The target was a large polyvalent protein associated domain-containing protein from Bacillota, or possibly one domain of it. Its site combined a helical face, a neighboring strand and loop, and a short helix near the C-terminus.

Target sequence: MTSIYYQANRSYPLTQSEQEQVAQILKECEKSYPFPERGEALRQYSYDPADPACIFSGSAKLPYPYDDDDETMEMQTEALFFLIEWLTSVRRVIPDAQWDASLEDVELIWDEENGYRLMTNEEYEDYY

The binder was a nanobody (VHH), starting from this sequence: EVQLVESGGGLVKPGGSLRLSCAASGFTGVIAIMAWFRQAPGKEREFVSAINLVGSTYYADSVKGRFTISRDNAKNSLYLQMNSLRAEDTAVYYCAALEYDPYGSARSDELVWGQGTLVTVSS

Modelled complex:
């Protein structure tokens, strides 16, 4: 099962406006998710008072393959880019938080102008 | 200077095994799909197997259960383990890759191809 994980850390909680905007984004992401029966759109974890700096966290699941489904490879790629685009929208509501986001163990890269992207082939070679 | 370079082809007896490798270099985006194709003399190039960036695989019916595709994303390398080889597997094997931009907003319209490595299965 392949997942995207994310969290935002900040010294003060989400404002009411931030909460409302994030909730709307998550709702539309779930509604628009192309593969709801095989995966999960962006979810928000419950707030943990033992980690008060973590003001937003969650995960999403890429669609899993069926044995006889020859469209699975394009489905997973489509879902991945869909989810990181919607995650970009969430981060833009909370731009002053410290964000961490990953596809399993691999960091998702934030570009201030263009949003989240995957690590390029060249970057992968340089770091690993 | 995008390149795919295949290696590991050779002469093998029926029932034998070979492992093909493909090294990718010069790609600046994300290699979303890598694949193996093959072309026997006088025939059209045919699909063998593919693997995407998250490790999901697909195989042509003629090789299913005998061939295993794998990918090392850190090395940008593609592999094909070929077991239980048959005379009909004789072909030039080509590595192919499909590149996306890292934001997913555009992709290359064409597969990038290697030069091929010859596999001969003969008694």
């Amino acid at each position: 099962m392949t997942s995207i994980y994310y969290q935002a850390n900040r010294s003060y909680p989400l404002t009411q406006s931030e909460q409302e905007q994030v909730a709307q984004i998550l709702k539309e992401c779930e509604k628009s998710y192309p593969f709801p029966e095989r995966g999960e759109a962006l979810r928000q974890y419950s707030y943990d008072p033992a980690d008060p700096a973590c003001i937003f966290s969650g995960s999403a699941k890429l669609p899993y393959p069926y044995d006889d489904d020859d469209e699975t490879m394009e489905m997973q790629t489509e879902a991945l880019f869909f989810l990181i685009e919607w995650l970009t929208s969430v981060r833009r509501v909370i731009p002053d938080a410290q964000w961490d986001a990953s596809l399993e163990d691999v960091e998702l890269i934030w570009d201030e102008e263009n949003g989240y992207r995957l690590m390029t082939n060249e970057e992968y070679e340089d770091y690993y | 200077e995008v390149q795919l370079v295949e290696s590991g082809g050779g002469l093998v007896k029926p029932g034998g095994s070979l492992r093909l490798s493909c090294a990718a270099s010069g790609f600046t985006g994300v290699i979303a799909i890598m694949a193996w194709f093959r072309q026997a003399p006088g025939k059209e190039r045919e699909f063998v197997s593919a693997i995407n960036l998250v490790g999901s695989t697909y195989y042509a019916d003629s090789v299913k259960g005998r061939f295993t595709i794998s990918r090392d994303n850190a090395k940008n390398s593609l592999y094909l383990q070929m077991n239980s080889l048959r005379a009909e597997d004789t072909a030039v094997y080509y590595c192919a890759a499909l590149e996306y931009d890292p934001y997913g907003s555009a992709r290359s319209d064409e597969l990038v191809w290697g030069q091929g490595t010859l596999v001969t299965v003969s008694s």

Numbering is sequential along each chain and follows no antibody scheme. However plausible they look, the structures and binding effects here were all computed, and none was measured. Each mutant was made from, and compared with, the best design up to that point, which I call the baseline.

The first mutant had proline in place of Tyr103 in CDR3, and its predicted affinity fell sharply. The tyrosine had hydrogen-bonded to the target's Asp111 and rested against Asn114, Tyr116 and Arg117. The mutant could not be placed reliably on the target. Proline removes the aromatic ring and constrains the backbone, and either change could have mattered.

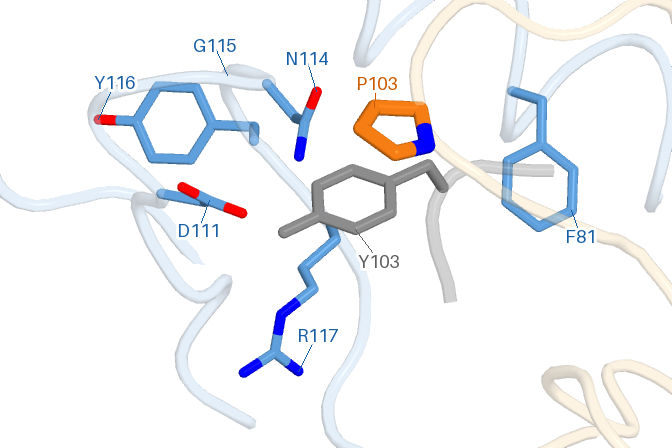
Proline (orange) in place of Tyr103 (gray), with target residues including Asp111, Asn114, Tyr116 and Arg117 in blue. Only one of the repeated predictions is pictured each time, with dashes for its possible hydrogen bonds; a bond that most other predictions lack is treated as absent in the text.

Threonine in place of Leu53 in CDR2 scored far below the baseline. The leucine had only grazed the target's Leu80 and Leu118, yet no dependable binding mode emerged without it. A shorter, more polar side chain may have covered that hydrophobic patch poorly.

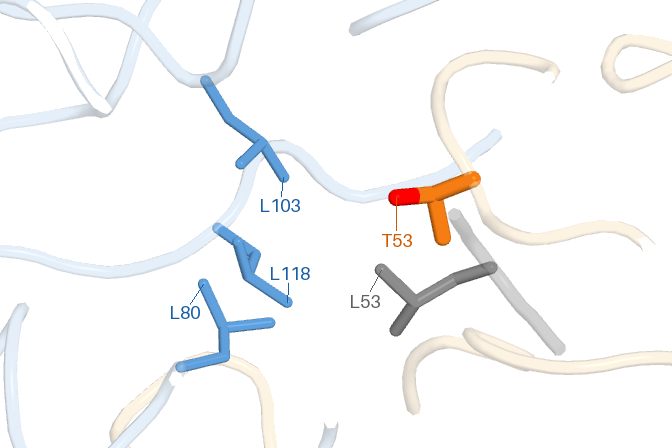
Threonine in place of Leu53, near the target's Leu80, Leu103 and Leu118.

With aspartate in place of Pro102 in CDR3, the predicted effect was strongly negative. The proline had lain against the target's Arg117 and Thr120, with a backbone hydrogen bond to Leu118. The mutant's placement was uncertain, but I suspect that partly burying a carboxylate cost more than the nearby arginine could repay.

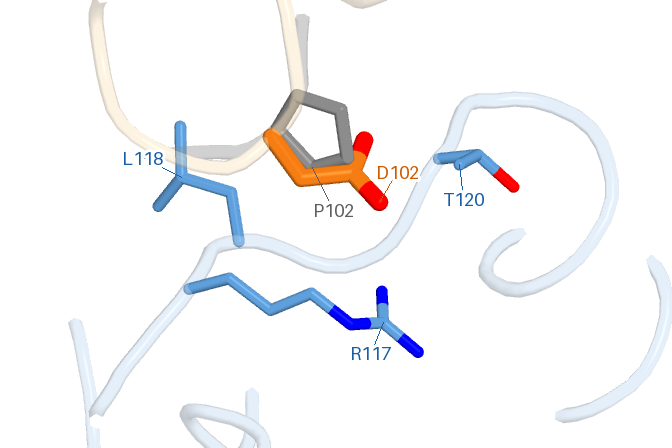
Aspartate in place of Pro102, beside the target's Arg117, Leu118 and Thr120.

Phenylalanine in place of Tyr100 in CDR3 brought a large predicted loss. The tyrosine had sat against Thr77 and Phe81 on the target's helix, and the mutant gave no trustworthy complex. Only the hydroxyl was removed, which suggests that it mattered, although the contacts did not show why.

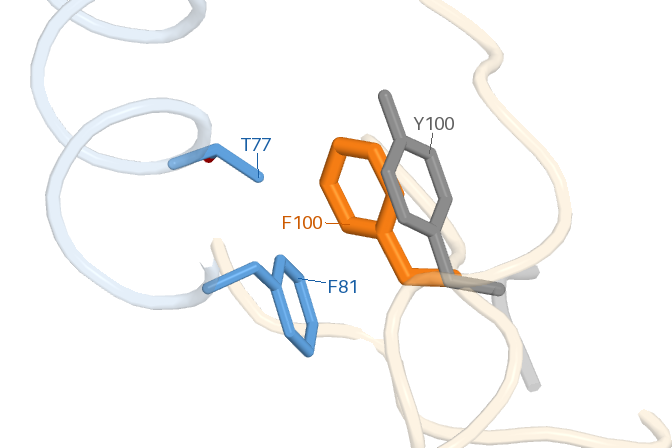
Phenylalanine in place of Tyr100, with the target's Thr77 and Phe81.

Alanine in place of the adjacent Asp101 was computed to be highly unfavorable. The aspartate had made just glancing contact with the target's Phe81, yet the mutant had no well-defined bound position. Aspartates often brace loops through internal hydrogen bonds, so this one may have helped shape CDR3.

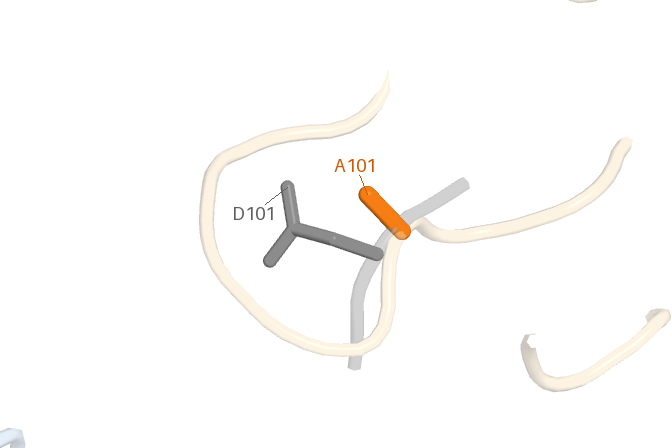
Alanine in place of Asp101, with no target residue close enough to show.

Leucine in place of Pro102 scored about level with the baseline and was not kept. It preserved the contacts with the target's Arg117 and Thr120 but lost the backbone hydrogen bond to Leu118, while the binder's Tyr58 reached the target's Asp69. Set beside the aspartate result, this suggests that nonpolar character mattered more here than the proline ring itself.

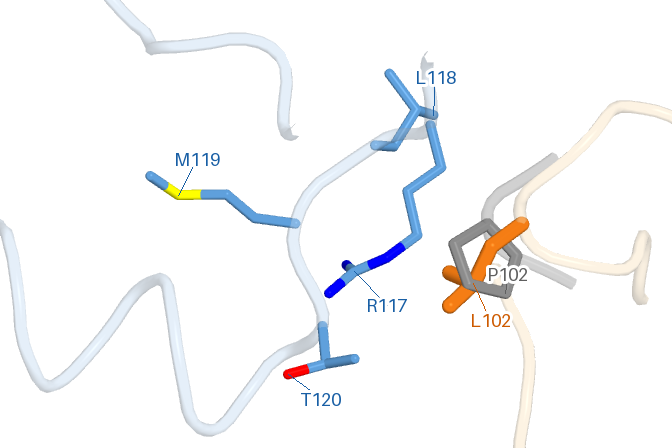
Leucine in place of Pro102, alongside target residues Arg117 through Thr120.

Predicted affinity fell steeply with methionine in place of Asn52 in CDR2. The asparagine had nestled against the target's Met73, hydrogen-bonding to its backbone and to Gln76. Methionine is longer and has no amide to make those bonds, which probably explains why no convincing complex was found.

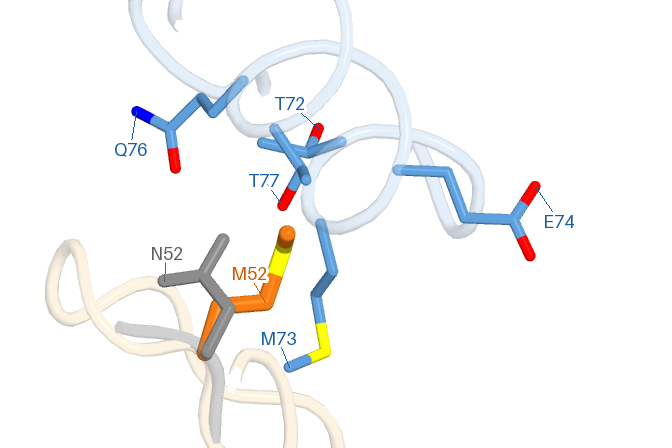
Methionine in place of Asn52, laid onto the earlier design's pose near the target's Met73 and Gln76.

Glutamine in place of Ile33 in CDR1 left predicted affinity essentially unchanged. It retained contact with the target's Met73 and added a hydrogen bond to Gln76. The nanobody also shifted, bringing its Phe37, Phe47 and Asn52 to the target's Asp70, Asp67 and Thr2, respectively, and pulling its Val30 off the target's Leu118. These changes may have canceled out, and the starting design remained the baseline.

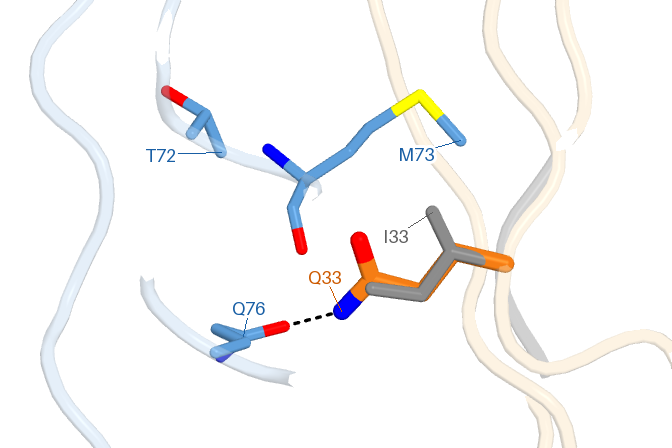
Glutamine in place of Ile33, with the old binder laid onto the new pose near the target's Thr72, Met73 and Gln76.

Lysine in place of Ser105 in CDR3 gave a predicted gain and was carried forward. Neither side chain held a consistent contact with the target in this comparison. Elsewhere, the binder's Tyr58 met the target's Asp69, and the binder's Phe27 left the target's Asn121. A positive charge might suit this acidic target, but the contacts offered no clear explanation.

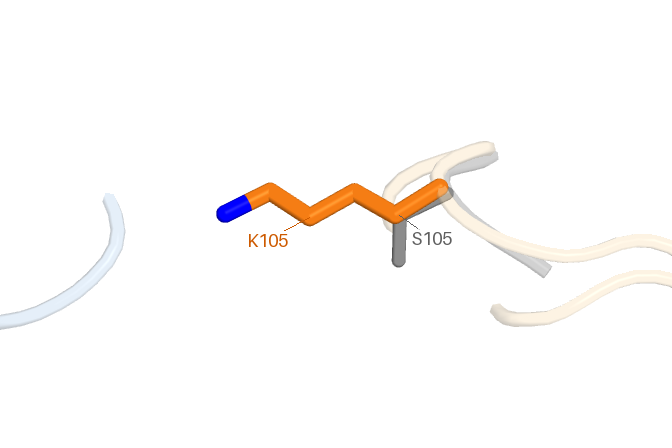
Lysine in place of Ser105, with no target residue near enough to be drawn.

Methionine in place of Gly104 in CDR3 scored far below this new baseline. The glycine had brushed the target's Phe81, whereas methionine found no lasting partner. The nanobody moved, gaining contacts with the target's Met73 and Thr120 but losing those that its Gly29, Val30 and Ile31 had made with the target's Asn121 and Leu118. Perhaps the original arrangement had little room for a side chain.

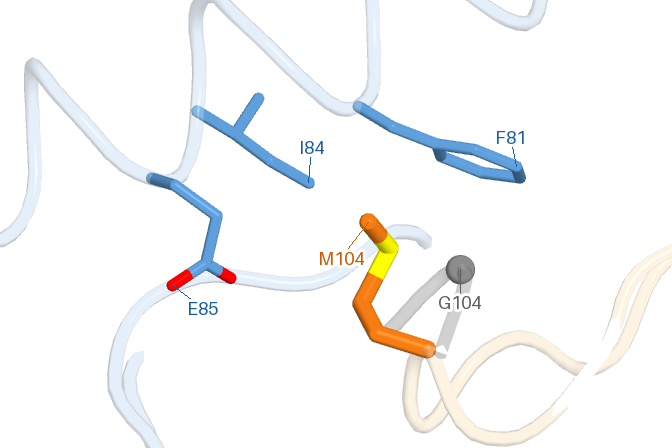
Methionine in place of Gly104, near the target's Phe81, Ile84 and Glu85.

The predicted effect of glutamine in place of Tyr103 was strongly negative. Glutamine still touched the target's Asn114 and Arg117, but no longer Asp111 or Tyr116. Renewed contacts from the binder's Phe27 and Ile33 did not compensate. A slim, flexible amide was apparently a poor substitute for a broad ring on this strand surface.

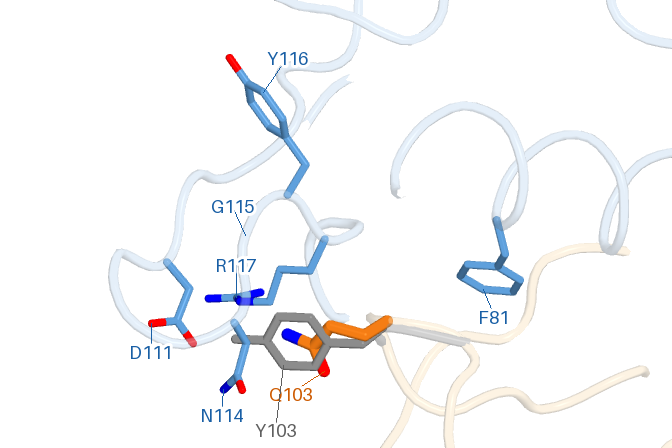
Glutamine in place of Tyr103, with the target's Asp111, Asn114, Tyr116 and Arg117.

With lysine in place of Tyr58 in CDR2, predicted affinity rose, and the mutation joined Lys105 in the baseline. The tyrosine had contacted the target's Asp69, Asp70 and Met73, of which lysine kept only Met73. The binder's Ile33 regained the target's Met73 and its Asn76 hydrogen-bonded to the target's Asn121, while its Tyr103 lost the bond to the target's Asp111. Attraction to the acidic patch is a plausible cause, though no salt bridge from Lys58 appeared at this stage.

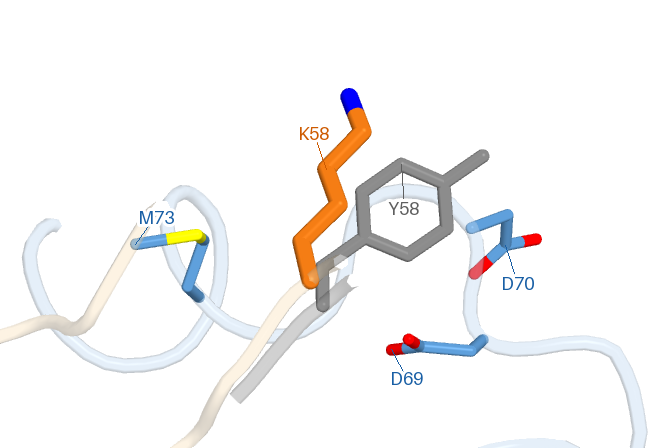
Lysine in place of Tyr58, beside the target's Asp69, Asp70 and Met73.

Asparagine in place of Val54 in CDR2 produced a large predicted loss. Valine had fitted among the target's Thr2, Leu62, Gln76 and Leu103, while asparagine reached only Thr2, forming a hydrogen bond. The binder's Asn52 also lost its bond to the target's Met73 backbone, although the binder's Tyr103 recovered its bond to the target's Asp111. The new polar contacts seemingly could not replace the hydrophobic fit.

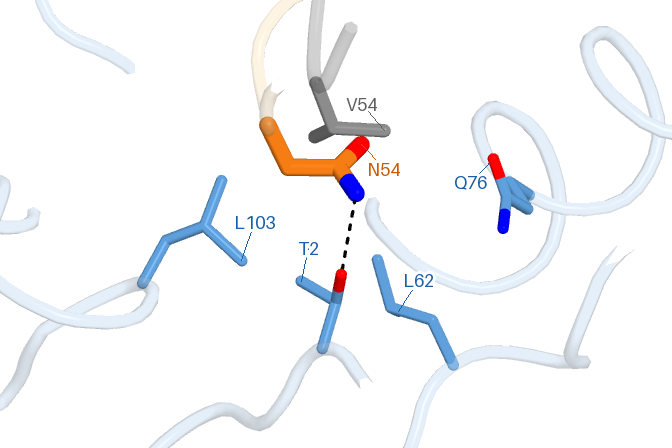
Asparagine in place of Val54, among the target's Thr2, Leu62, Gln76 and Leu103.

Valine in place of Tyr103 was computed to be very unfavorable. It merely skimmed the target's Phe81, Asn114, Tyr116 and Arg117, and a salt bridge that the binder's Lys105 had by then formed with the target's Glu85 disappeared. Proline, glutamine and valine together pointed to a need for the large aromatic ring. The hydrogen bond to Asp111 looked less important, since the baseline already lacked it.

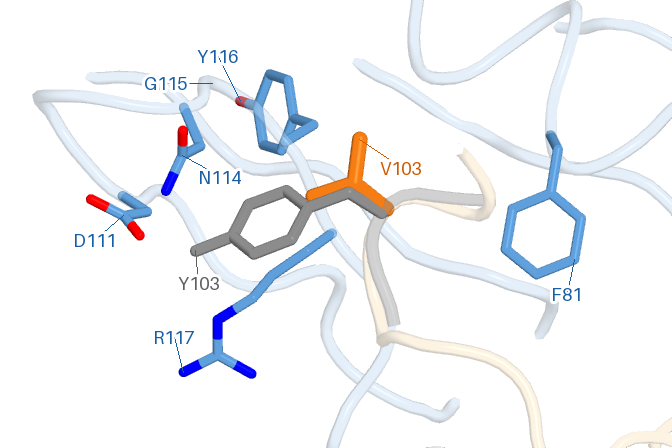
Valine in place of Tyr103, near the target's Phe81, Asn114, Tyr116 and Arg117.

Tyrosine in place of Ile33 scored above the baseline and was kept along with both lysines. Where isoleucine had touched only the target's Met73, tyrosine extended across Met73, Glu74 and Thr77 and hydrogen-bonded to Thr77. Glutamine had also added a hydrogen bond here, with no predicted gain, so wider coverage of the helix may have made the difference.

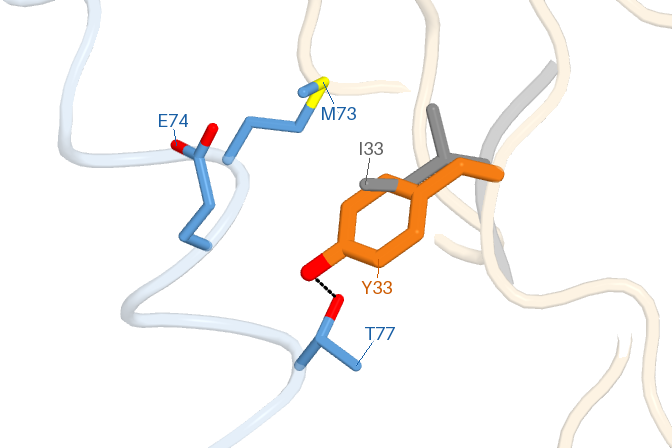
Tyrosine in place of Ile33, with the target's Met73, Glu74 and Thr77.

With isoleucine in place of Gly104, predicted affinity fell a long way. The light contact with the target's Phe81 vanished, and the surrounding loop changed partners. The binder's Pro102 lost its hold on the target's Leu118 and Thr120, and its Tyr103 left the target's Asn114. New contacts from the binder's Tyr103 and Lys105 did not make up for the change. A branched side chain may have distorted a turn that suited glycine.

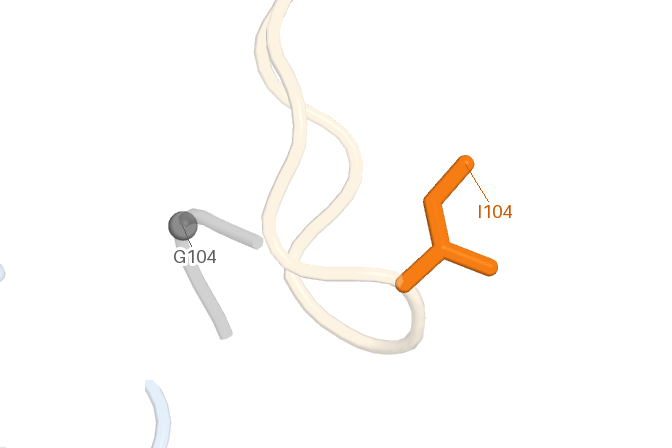
Isoleucine in place of Gly104, with the old binder laid onto the new pose and no target residue close enough to show.

Phenylalanine in place of Gly104 gave a predicted loss, though a milder one than methionine or isoleucine had. Its ring settled against the target's Phe81, Ile84 and Leu118, and the binder gained a hydrogen bond to the target's Arg117 and a salt bridge to Glu78. However, the binder's Pro102 lost its backbone bond, and its Tyr103 came away from the target's Tyr116. The added hydrophobic contact may have partly repaid the cost of disturbing the loop.

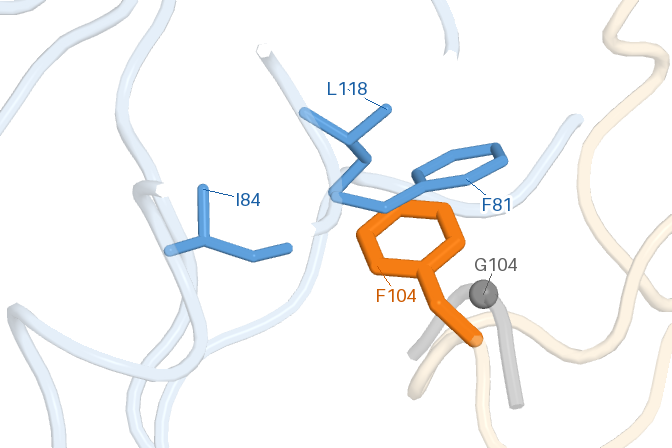
Phenylalanine in place of Gly104, beside the target's Phe81, Ile84 and Leu118.

Arginine in place of Lys105 was computed to be roughly neutral, so lysine stayed. In this baseline the lysine only just reached the target's Glu85, whereas arginine formed a salt bridge with it and a hydrogen bond to the target's Asn114 backbone. The similar outcomes suggest that positive charge counted for more than any particular pairing.

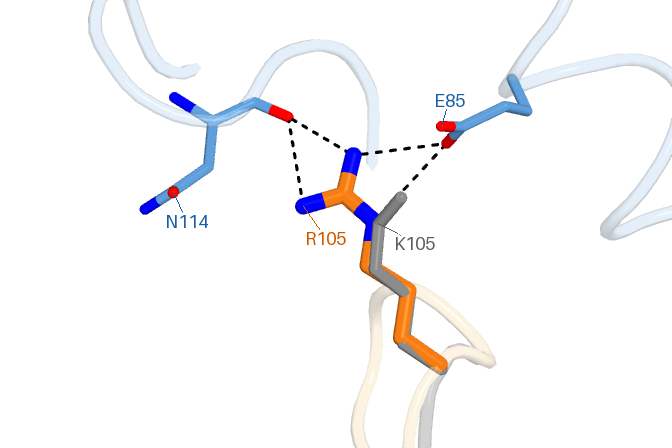
Arginine in place of Lys105, with the target's Glu85 and Asn114.

The best design overall had tyrosine in place of Ile33, lysine in place of Tyr58 and lysine in place of Ser105. Its predicted affinity was far above that of the start, and its interface was modelled with confidence.

Final sequence: EVQLVESGGGLVKPGGSLRLSCAASGFTGVIAYMAWFRQAPGKEREFVSAINLVGSTKYADSVKGRFTISRDNAKNSLYLQMNSLRAEDTAVYYCAALEYDPYGKARSDELVWGQGTLVTVSS

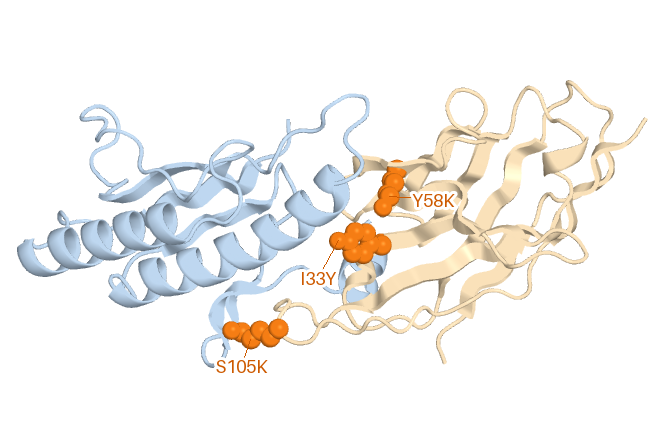
The final complex, with the target pale blue, the binder pale orange and the side chains that differ from the start as orange spheres.

Against this target, the predictions favored a binder that covered the helix from Met73 to Phe81 with both rings and polar groups. That meant tyrosines at binder positions 33 and 100, with Asn52 and Ser56 supplying hydrogen bonds, and the nonpolar Leu53 and Val54 facing the target's leucines. Along the target's Asn114 to Thr120, they favored tyrosine at binder position 103 and proline or leucine at 102. CDR1 contacts with the target's Asn121, and framework contacts with its Tyr124 and Glu125, completed the interface but were not probed by mutation.

Positive charge was favored near acidic patches, with lysine or arginine at binder position 105 and lysine at 58, which in the final model formed a salt bridge with the target's Glu74. The predictions argued against polar replacements at binder positions 53 and 54, methionine at 52, an acid at 102, smaller side chains at 103 and bulk in place of Gly104. They also favored keeping Asp101 and the hydroxyl of Tyr100, however dispensable the contacts made them look.